Scientist: The target is a UPF0033 domain-containing protein, with this sequence: MDVKPNYTLDVRGEVCPVPDVETKRKLKTMQSGEVLEVLIDYPLSKERIPQGVKEVGGEVLAIEEIGPSEWRILIKKL

The starting antibody Fv, numbered sequentially along each chain, is: VH: QVQLQQSGAELMKPGASVKISCKATGYTFTTDYNEWVKQRPGHGLEWIGEISPNIGRKHYNEKFKGKATFTADKSSNTAYMQLSSLTSEDSAVYYCARLGFRGDYQGFYWGQGTSVTVSS VL: DIKMTQSPSSMYASLGERVTITCKASQDIDHQLNWFQQKPGKSPKTLIYRASRLQDGVPSRFSGSGSGQDYSLTISSLEYEDMGIYYCLQNFIYPLTFGSGTKLEIK

Computed backbone of the complex, before any changes:
Amino acid sequence: MDVKPNYTLDVRGEVCPVPDVETKRKLKTMQSGEVLEVLIDYPLSKERIPQGVKEVGGEVLAIEEIGPSEWRILIKKL
Amino acid sequence: QVQLQQSGAELMKPGASVKISCKATGYTFTTDYNEWVKQRPGHGLEWIGEISPNIGRKHYNEKFKGKATFTADKSSNTAYMQLSSLTSEDSAVYYCARLGFRGDYQGFYWGQGTSVTVSS
Amino acid sequence: DIKMTQSPSSMYASLGERVTITCKASQDIDHQLNWFQQKPGKSPKTLIYRASRLQDGVPSRFSGSGSGQDYSLTISSLEYEDMGIYYCLQNFIYPLTFGSGTKLEIK
């Protein structure tokens, strides 16, 4: 909940497939134990990103609504 | 070479406000958070809060809500902290710092500090 | 808030001695711990990030270790330039919190 990310990826304003692709790309460059914050405003990304990050060693820690149609997804690199 | 350049020392009267700047140079634009830290003699280091200049997201240490206000100018890659209603308790050195924005630079990079002295 | 208990608060050591400084967090901070060195009149300098990663430009005699709540900074062979105050910082949970510092003095 109150976890500070090591990196923030802002993909608000983007639609499929950009949020998913960019999240996976960033996670691949991260070291184990680092935390990524992803900011989204495309509703489908709320479901696609959690599914997709499993493939690249990501564990979703939280998904929070931060405003009208805006969310943050917190992902730990395993 | 990443550098954080802070504004100069300030001598202030009680009740006034002061605005401290922190300009980052030597790197490309990033979504990193700019951290603000207070250091008083005998009190160690205290985290005041943070702002991401690009995103505009802010987090305040509850202790400093109402005292500190963060702003940023994305185009100049400069973060600002305003301290209001100054008292002698606000006399300190204030640092800005950033987490690394590339894989090669993962730790905190510190500004040189800004001394604020509040006296009447 | 996560409390960082740093020890010792001060210490006196000889040149060439192995020095260990510790930080204990009040809860698990998942390796999100940093070590800084501060010399009089200077800003802090990062030594270690992510518990064990050596910052570029820092001598290899510095190392960090630990996990969970317990972390250590080690100087394998103390040199004159290592005098100063050492701080830890957890950056896992808001608000970010520092240890109270360790003053390292040399005979």

Colleague: All the structures and binding effects here are computed predictions, not measurements.

Scientist: What does heavy Phe101Asn in CDR-H3, together with light Ile93Tyr in CDR-L3, do to binding?

Colleague: Predicted binding holds steady, so the parent stays. Light Ile93 packs against target Val3, and the longer tyrosine also reaches Met1. Heavy Phe101 has no stable contact, and asparagine only grazes target Asn6, Tyr7 and Thr8.

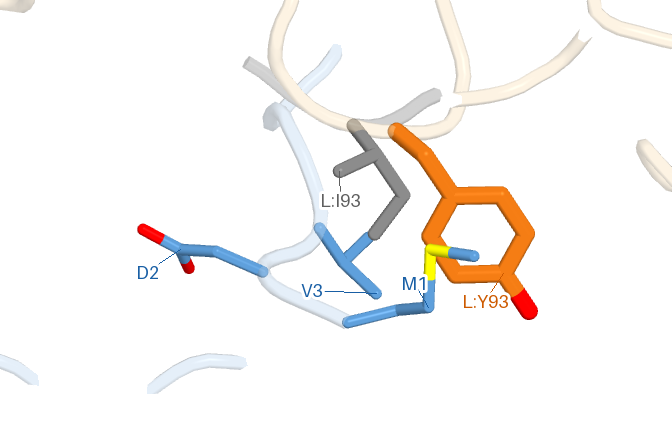
Light Ile93Tyr beside target Met1, Asp2 and Val3, with the old side chain gray, the new one orange and target residues blue. These views use one predicted model apiece and draw its polar contacts as dashes; the text follows the consensus of the predictions, so the two can differ.

Scientist: Is light Phe92Asn, in CDR-L3, expected to increase affinity?

Colleague: No, a large decrease is expected, with no reliable bound structure. The phenylalanine rests on target Val3 while its backbone hydrogen-bonds to that of target Lys4. A short polar side chain probably covers the valine poorly.

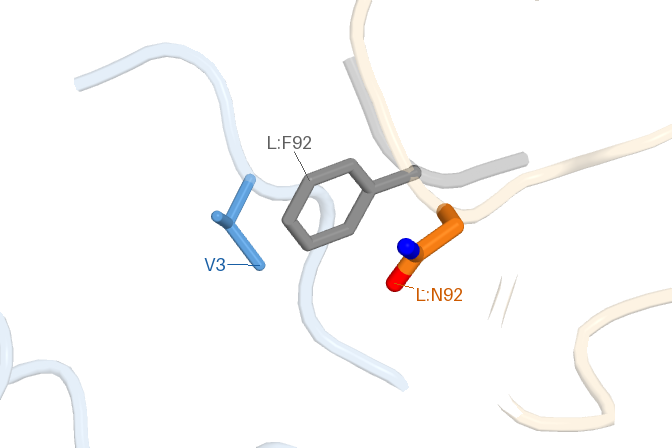
Light Phe92Asn near target Val3.

Scientist: Is the variant with light Arg53Ile in CDR-L2 and light Tyr94His in CDR-L3 a poorer binder than the parent?

Colleague: Yes, far poorer by prediction, and its placement is uncertain. Light Arg53 only brushes target Gln31, whereas light Tyr94 lies against target Asp2, Val3 and Lys4, with a backbone hydrogen bond to Asp2. That makes the smaller, more polar histidine the likelier cause, though the pair can't be separated.

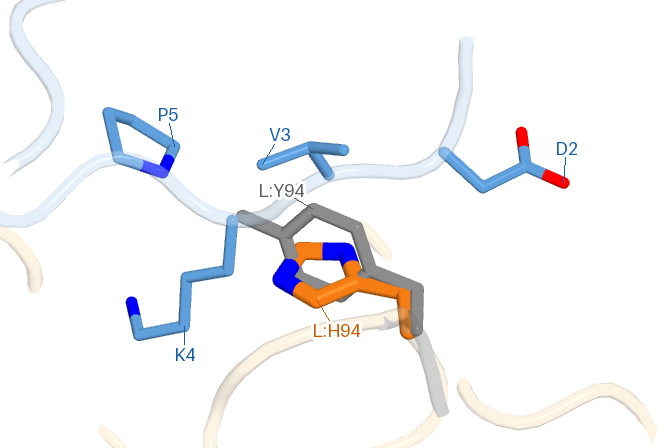
Light Tyr94His with target Asp2 to Pro5, the variant overlaid on the parent's pose.

Scientist: What does heavy Tyr33Arg, in CDR-H1, do?

Colleague: It sharply weakens predicted binding, leaving no dependable pose. The tyrosine lightly touches target Lys4, Thr8 and Glu37. Arginine might seem a good partner for that glutamate, but it may also bring positive charge too near the lysine.

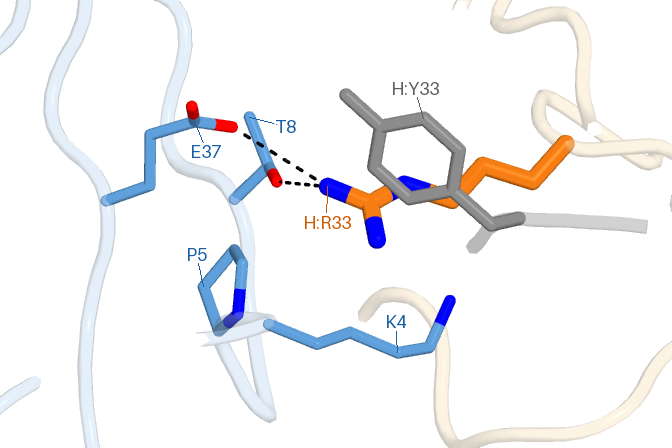
Heavy Tyr33Arg among target Lys4, Pro5, Thr8 and Glu37.

Scientist: Should heavy Glu50Tyr, in CDR-H2, raise affinity?

Colleague: No, a steep drop is predicted, and the complex is no longer modelled with confidence. Heavy Glu50 forms a salt bridge with target Lys4. A bulky, neutral ring can't supply that countercharge and may crowd the lysine.

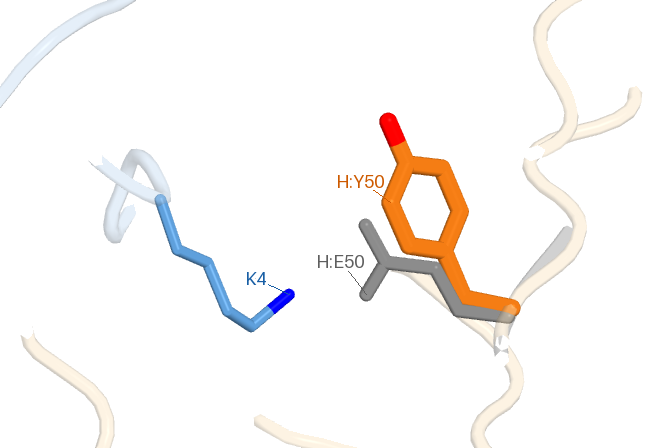
Heavy Glu50Tyr beside target Lys4, the variant overlaid on the parent's pose.

Scientist: Does heavy Glu35Asp in CDR-H1, with light Tyr94Phe, make a poorer binder?

Colleague: Yes, a much poorer one is predicted, without a trustworthy pose. Heavy Glu35 also forms a salt bridge with target Lys4, and aspartate keeps the charge but may fall short. Phenylalanine removes the hydroxyl from the ring lying along target Asp2 to Lys4. Either could be responsible.

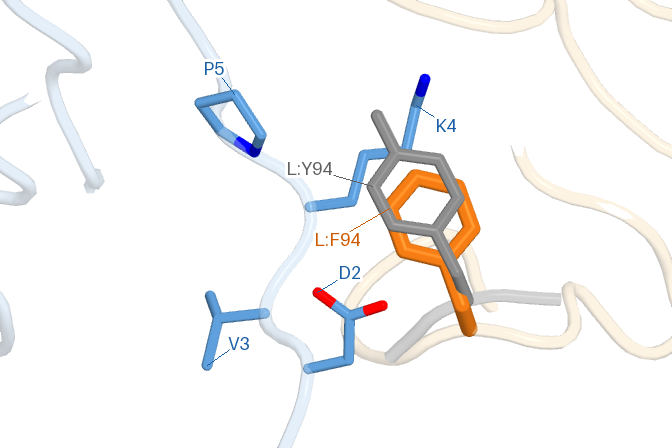
Light Tyr94Phe against target Asp2 to Pro5.

Scientist: What does light Tyr94Thr do by itself?

Colleague: It greatly weakens computed binding, and no convincing pose emerges. Threonine has a hydroxyl, but is presumably too short to replace the tyrosine's packing across target Asp2, Val3 and Lys4.

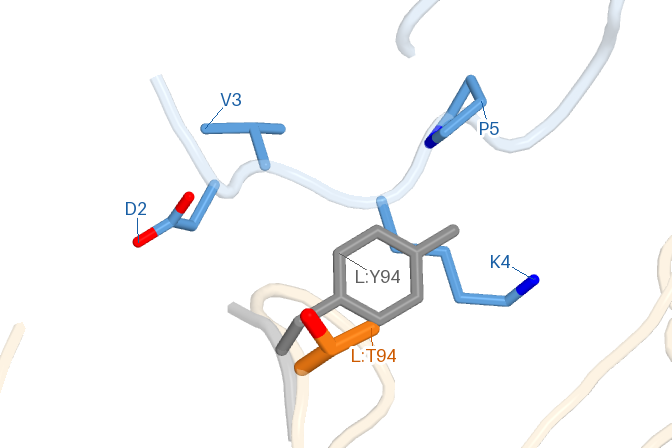
Light Tyr94Thr with target Asp2 to Pro5, the variant overlaid on the parent's pose.

Scientist: Is heavy Ser52Asn in CDR-H2, combined with light Phe92Arg, expected to increase affinity?

Colleague: Yes, an increase is expected, and this variant becomes the parent. Light Arg92 gives up the phenylalanine's packing on target Val3 in this model, but keeps the backbone bond to Lys4 and reaches out to hydrogen-bond with the Gly33 backbone. Heavy Asn52 grazes target Thr8, where serine had no stable contact. Elsewhere, light Arg50 gains a salt bridge with target Glu34, and heavy Arg57 packs against target Arg72. Arginine's reach is a plausible explanation, but neither substitution can take sole credit.

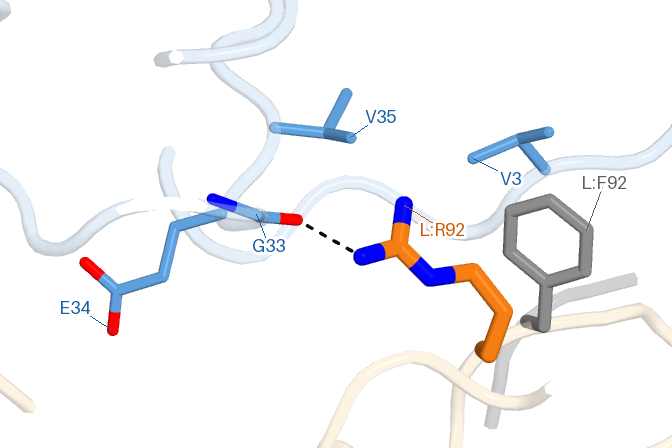
Light Phe92Arg with target Val3, Gly33, Glu34 and Val35.

Scientist: Is the light Leu96Phe variant, in CDR-L3, a poorer binder than this new parent?

Colleague: Yes, predicted binding falls heavily, and the pose becomes unreliable. The leucine packs against target Lys4, which is also held by heavy Glu35 and Glu50. There may be no room for a rigid ring.

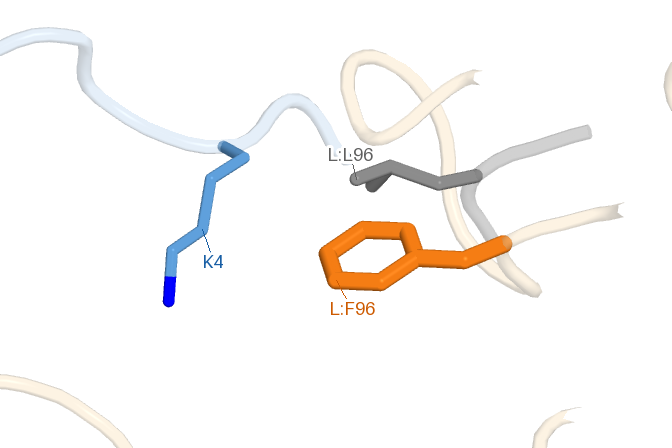
Light Leu96Phe next to target Lys4.

Scientist: What does light Ile93Tyr do alone on this parent?

Colleague: It strengthens predicted binding and is carried forward. Tyrosine keeps the isoleucine's contact with target Val3 and adds Met1, so broader hydrophobic packing probably explains the gain. Its earlier neutral showing came with heavy Phe101Asn and a different parent, either of which could have masked the benefit.

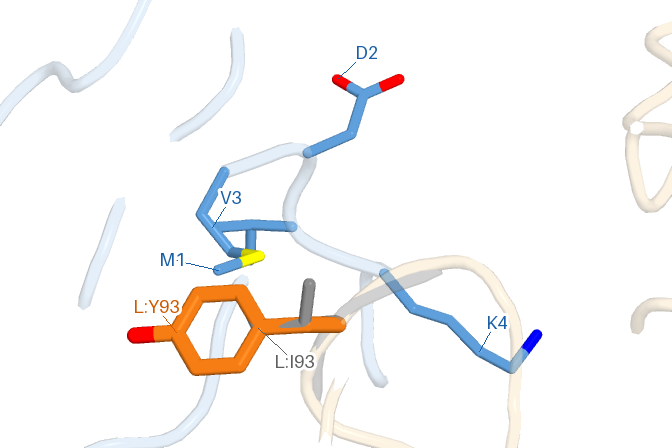
Light Ile93Tyr along target Met1 to Lys4.

Scientist: Would light Leu96Pro be expected to improve affinity?

Colleague: No, a decrease is expected. Proline still packs on target Lys4, but contacts disappear elsewhere: heavy Ile55 with target Thr8, heavy Arg57 with target Arg72, and heavy Phe101 with target Tyr7. Its small, constrained ring may alter how the antibody sits.

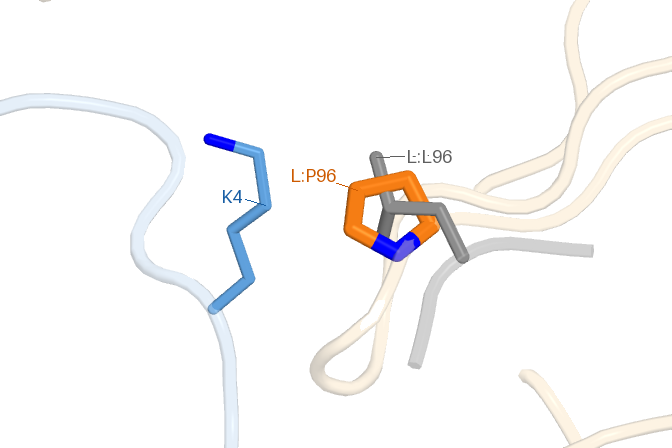
Light Leu96Pro next to target Lys4.

Scientist: Is the variant combining heavy Tyr33Arg and heavy Phe101Asn poorer than the parent?

Colleague: Yes, it is predicted to be far poorer, with no well-defined pose. In this parent, heavy Tyr33 packs against and hydrogen-bonds to target Glu37, while heavy Phe101 rests on target Tyr7. Tyr33Arg was damaging alone, so it is the main suspect.

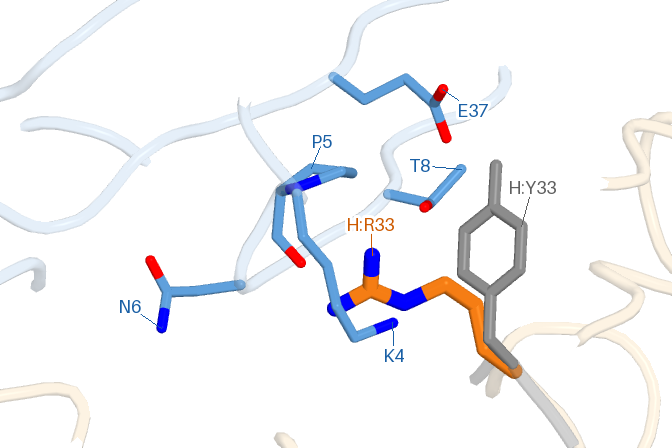
Heavy Tyr33Arg near target Lys4, Pro5, Asn6, Thr8 and Glu37, the variant overlaid on the parent's pose.

Scientist: What happens with heavy Phe101Asn and heavy Phe108Tyr, both in CDR-H3?

Colleague: Nothing notable in predicted binding, and the parent stays. Asparagine packs on target Tyr7 as phenylalanine did, suggesting that a ring isn't essential there. Heavy Tyr108 skims target Lys4, where phenylalanine had no lasting contact. Heavy Ile55 loses target Thr8 and light Asn91 loses target Lys4, at no evident net cost.

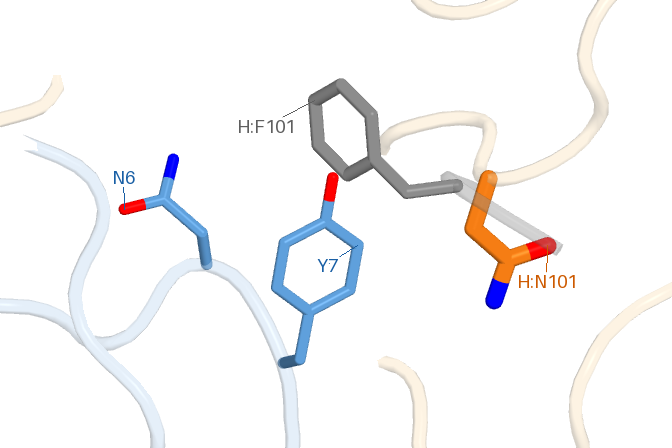
Heavy Phe101Asn beside target Asn6 and Tyr7.

Scientist: Is light Arg50His, in CDR-L2, expected to increase affinity?

Colleague: No, little change is expected, so arginine stays. It makes a salt bridge with target Glu34 and a hydrogen bond to the Ser32 backbone. Histidine loses those but packs against Gln31 and Glu34, which may compensate. Meanwhile, light Arg92 comes near the like-charged target Lys76, and heavy Ile55 slips off target Thr8. Evidently this salt bridge matters less than the one from heavy Glu50.

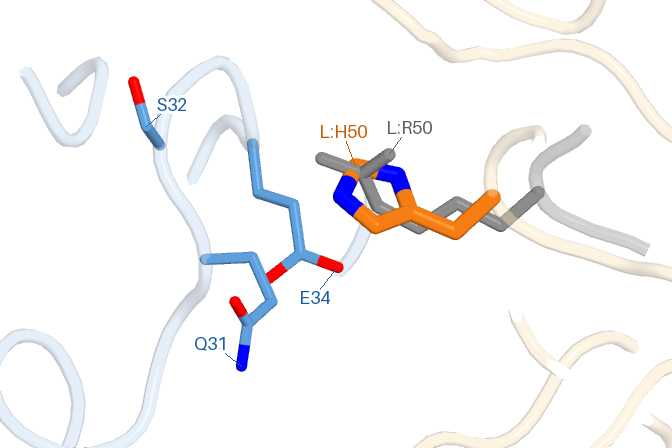
Light Arg50His with target Gln31, Ser32 and Glu34.

Scientist: Does heavy Tyr33Arg, paired with heavy Arg102Tyr in CDR-H3, give a poorer binder?

Colleague: Yes, a much poorer one in the prediction, and the pose shifts. Heavy Arg33 abandons target Glu37 for a salt bridge with Glu70 and a hydrogen bond to the Ile66 backbone, close to the like-charged Arg12. Heavy Tyr102 grazes target Pro5, Asn6 and Thr8, where arginine had no stable contact. Heavy Asn54 gains a hydrogen bond to target Asp10, but heavy Thr31 loses its bond to the target Thr8 backbone, and heavy Ile55 leaves target Thr8 and Asp10. The new contacts apparently can't repay the displacement.

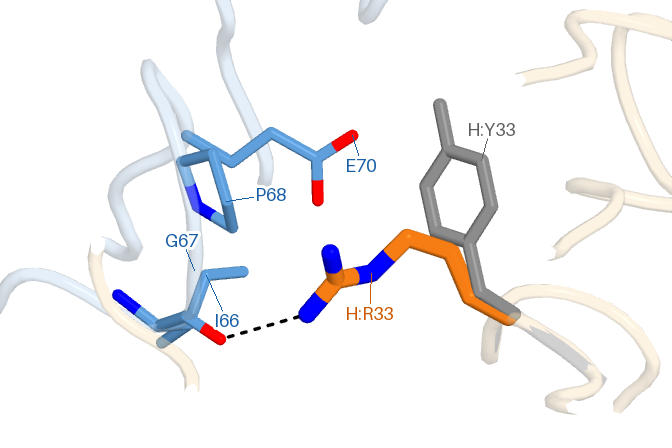
Heavy Tyr33Arg near target Ile66, Gly67, Pro68 and Glu70, the parent overlaid on the variant's pose.

Scientist: What do light Arg53Lys and light Tyr94Leu do together?

Colleague: They weaken predicted binding. Light Arg53 hydrogen-bonds to target Gln31 in this parent, while lysine merely brushes it. Leucine keeps the backbone bond to target Asp2 and the packing on Asp2 and Lys4, but misses Val3. Light Asn91 also loses target Lys4, and light Arg92 loses the target Val3 contact it has in this parent. Looser packing along the N-terminus may be the cause, though the lysine could contribute.

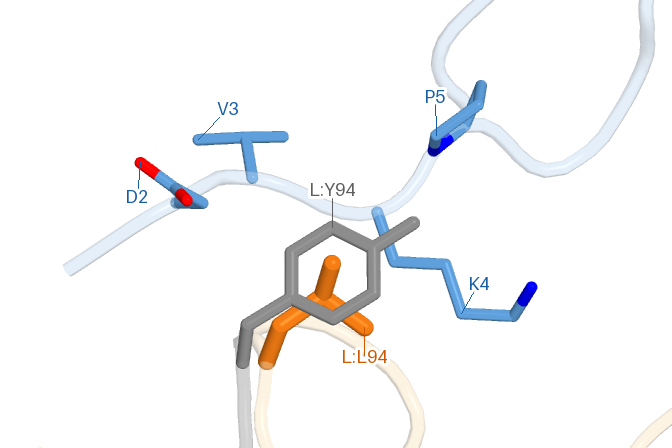
Light Tyr94Leu against target Asp2 to Pro5.

Scientist: Is light Arg92Tyr with light Tyr94Phe expected to increase affinity?

Colleague: No, a large decrease is expected. Light Tyr92 keeps its contacts with target Val3 and Lys4, but trades arginine's hydrogen bonds to Asn6 and Gly33 for one to Lys76. Light Phe94 retains the tyrosine's contacts and adds target Pro5. Light Gln32 picks up the target Gly33 backbone, while heavy Thr31 loses its bond to target Thr8, heavy Ile55 leaves target Leu39, and light Arg50 stops packing on target Glu34. These changes don't clearly explain so large a drop, or which substitution causes it.

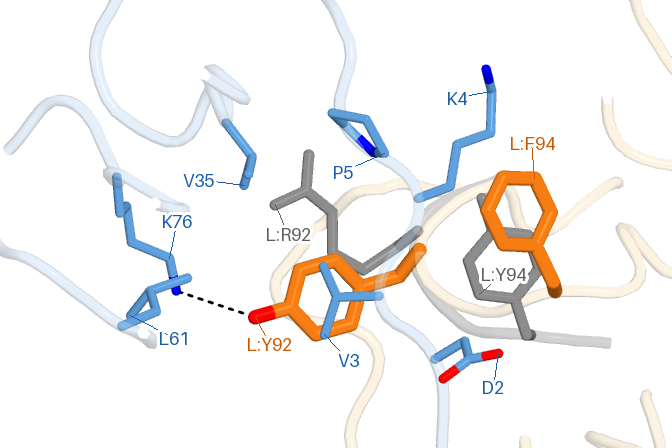
Light Arg92Tyr and Tyr94Phe with target Asp2 to Pro5, Val35, Leu61 and Lys76.

Scientist: Which design comes out best overall?

Colleague: The one carrying heavy Ser52Asn, light Phe92Arg and light Ile93Tyr. It is predicted to bind far better than the start, with a confidently modelled interface. Its sequence is: VH: QVQLQQSGAELMKPGASVKISCKATGYTFTTDYNEWVKQRPGHGLEWIGEINPNIGRKHYNEKFKGKATFTADKSSNTAYMQLSSLTSEDSAVYYCARLGFRGDYQGFYWGQGTSVTVSS VL: DIKMTQSPSSMYASLGERVTITCKASQDIDHQLNWFQQKPGKSPKTLIYRASRLQDGVPSRFSGSGSGQDYSLTISSLEYEDMGIYYCLQNRYYPLTFGSGTKLEIK

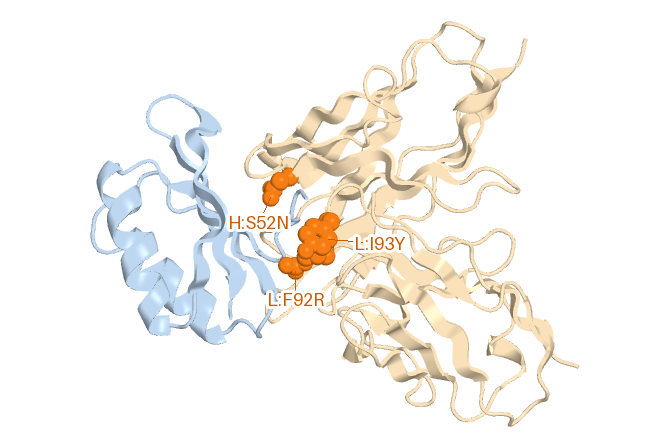
The final complex, with the target pale blue, the binder pale orange and side chains that differ from the start as orange spheres.

Scientist: So what does this target want from a binder?

Colleague: The predictions favor a close grip on its N-terminus. Target Lys4 is best met by glutamates at heavy 35 and 50, with leucine at light 96. CDR-L3 supplies backbone hydrogen bonds to target Asp2 and Lys4, and does best with tyrosines at light 93 and 94 covering target Met1 to Lys4. At light 92, arginine is favored, probably because it can both pack on target Val3 and reach Asn6 and Gly33, though it arrives together with heavy Asn52.

On the neighboring strands, the favored design has heavy Tyr33 and Arg57 meeting target Glu37, heavy Thr31 on target Thr8, and hydrophobic heavy Ile55 over target Thr8, Asp10 and Leu39. Light 50 and heavy 101 appear more tolerant.

The predictions argue against arginine at heavy 33, a neutral ring at heavy 50, asparagine at light 92, and phenylalanine or proline at light 96. Every variant replacing light Tyr94 also fares worse, although only threonine is seen alone.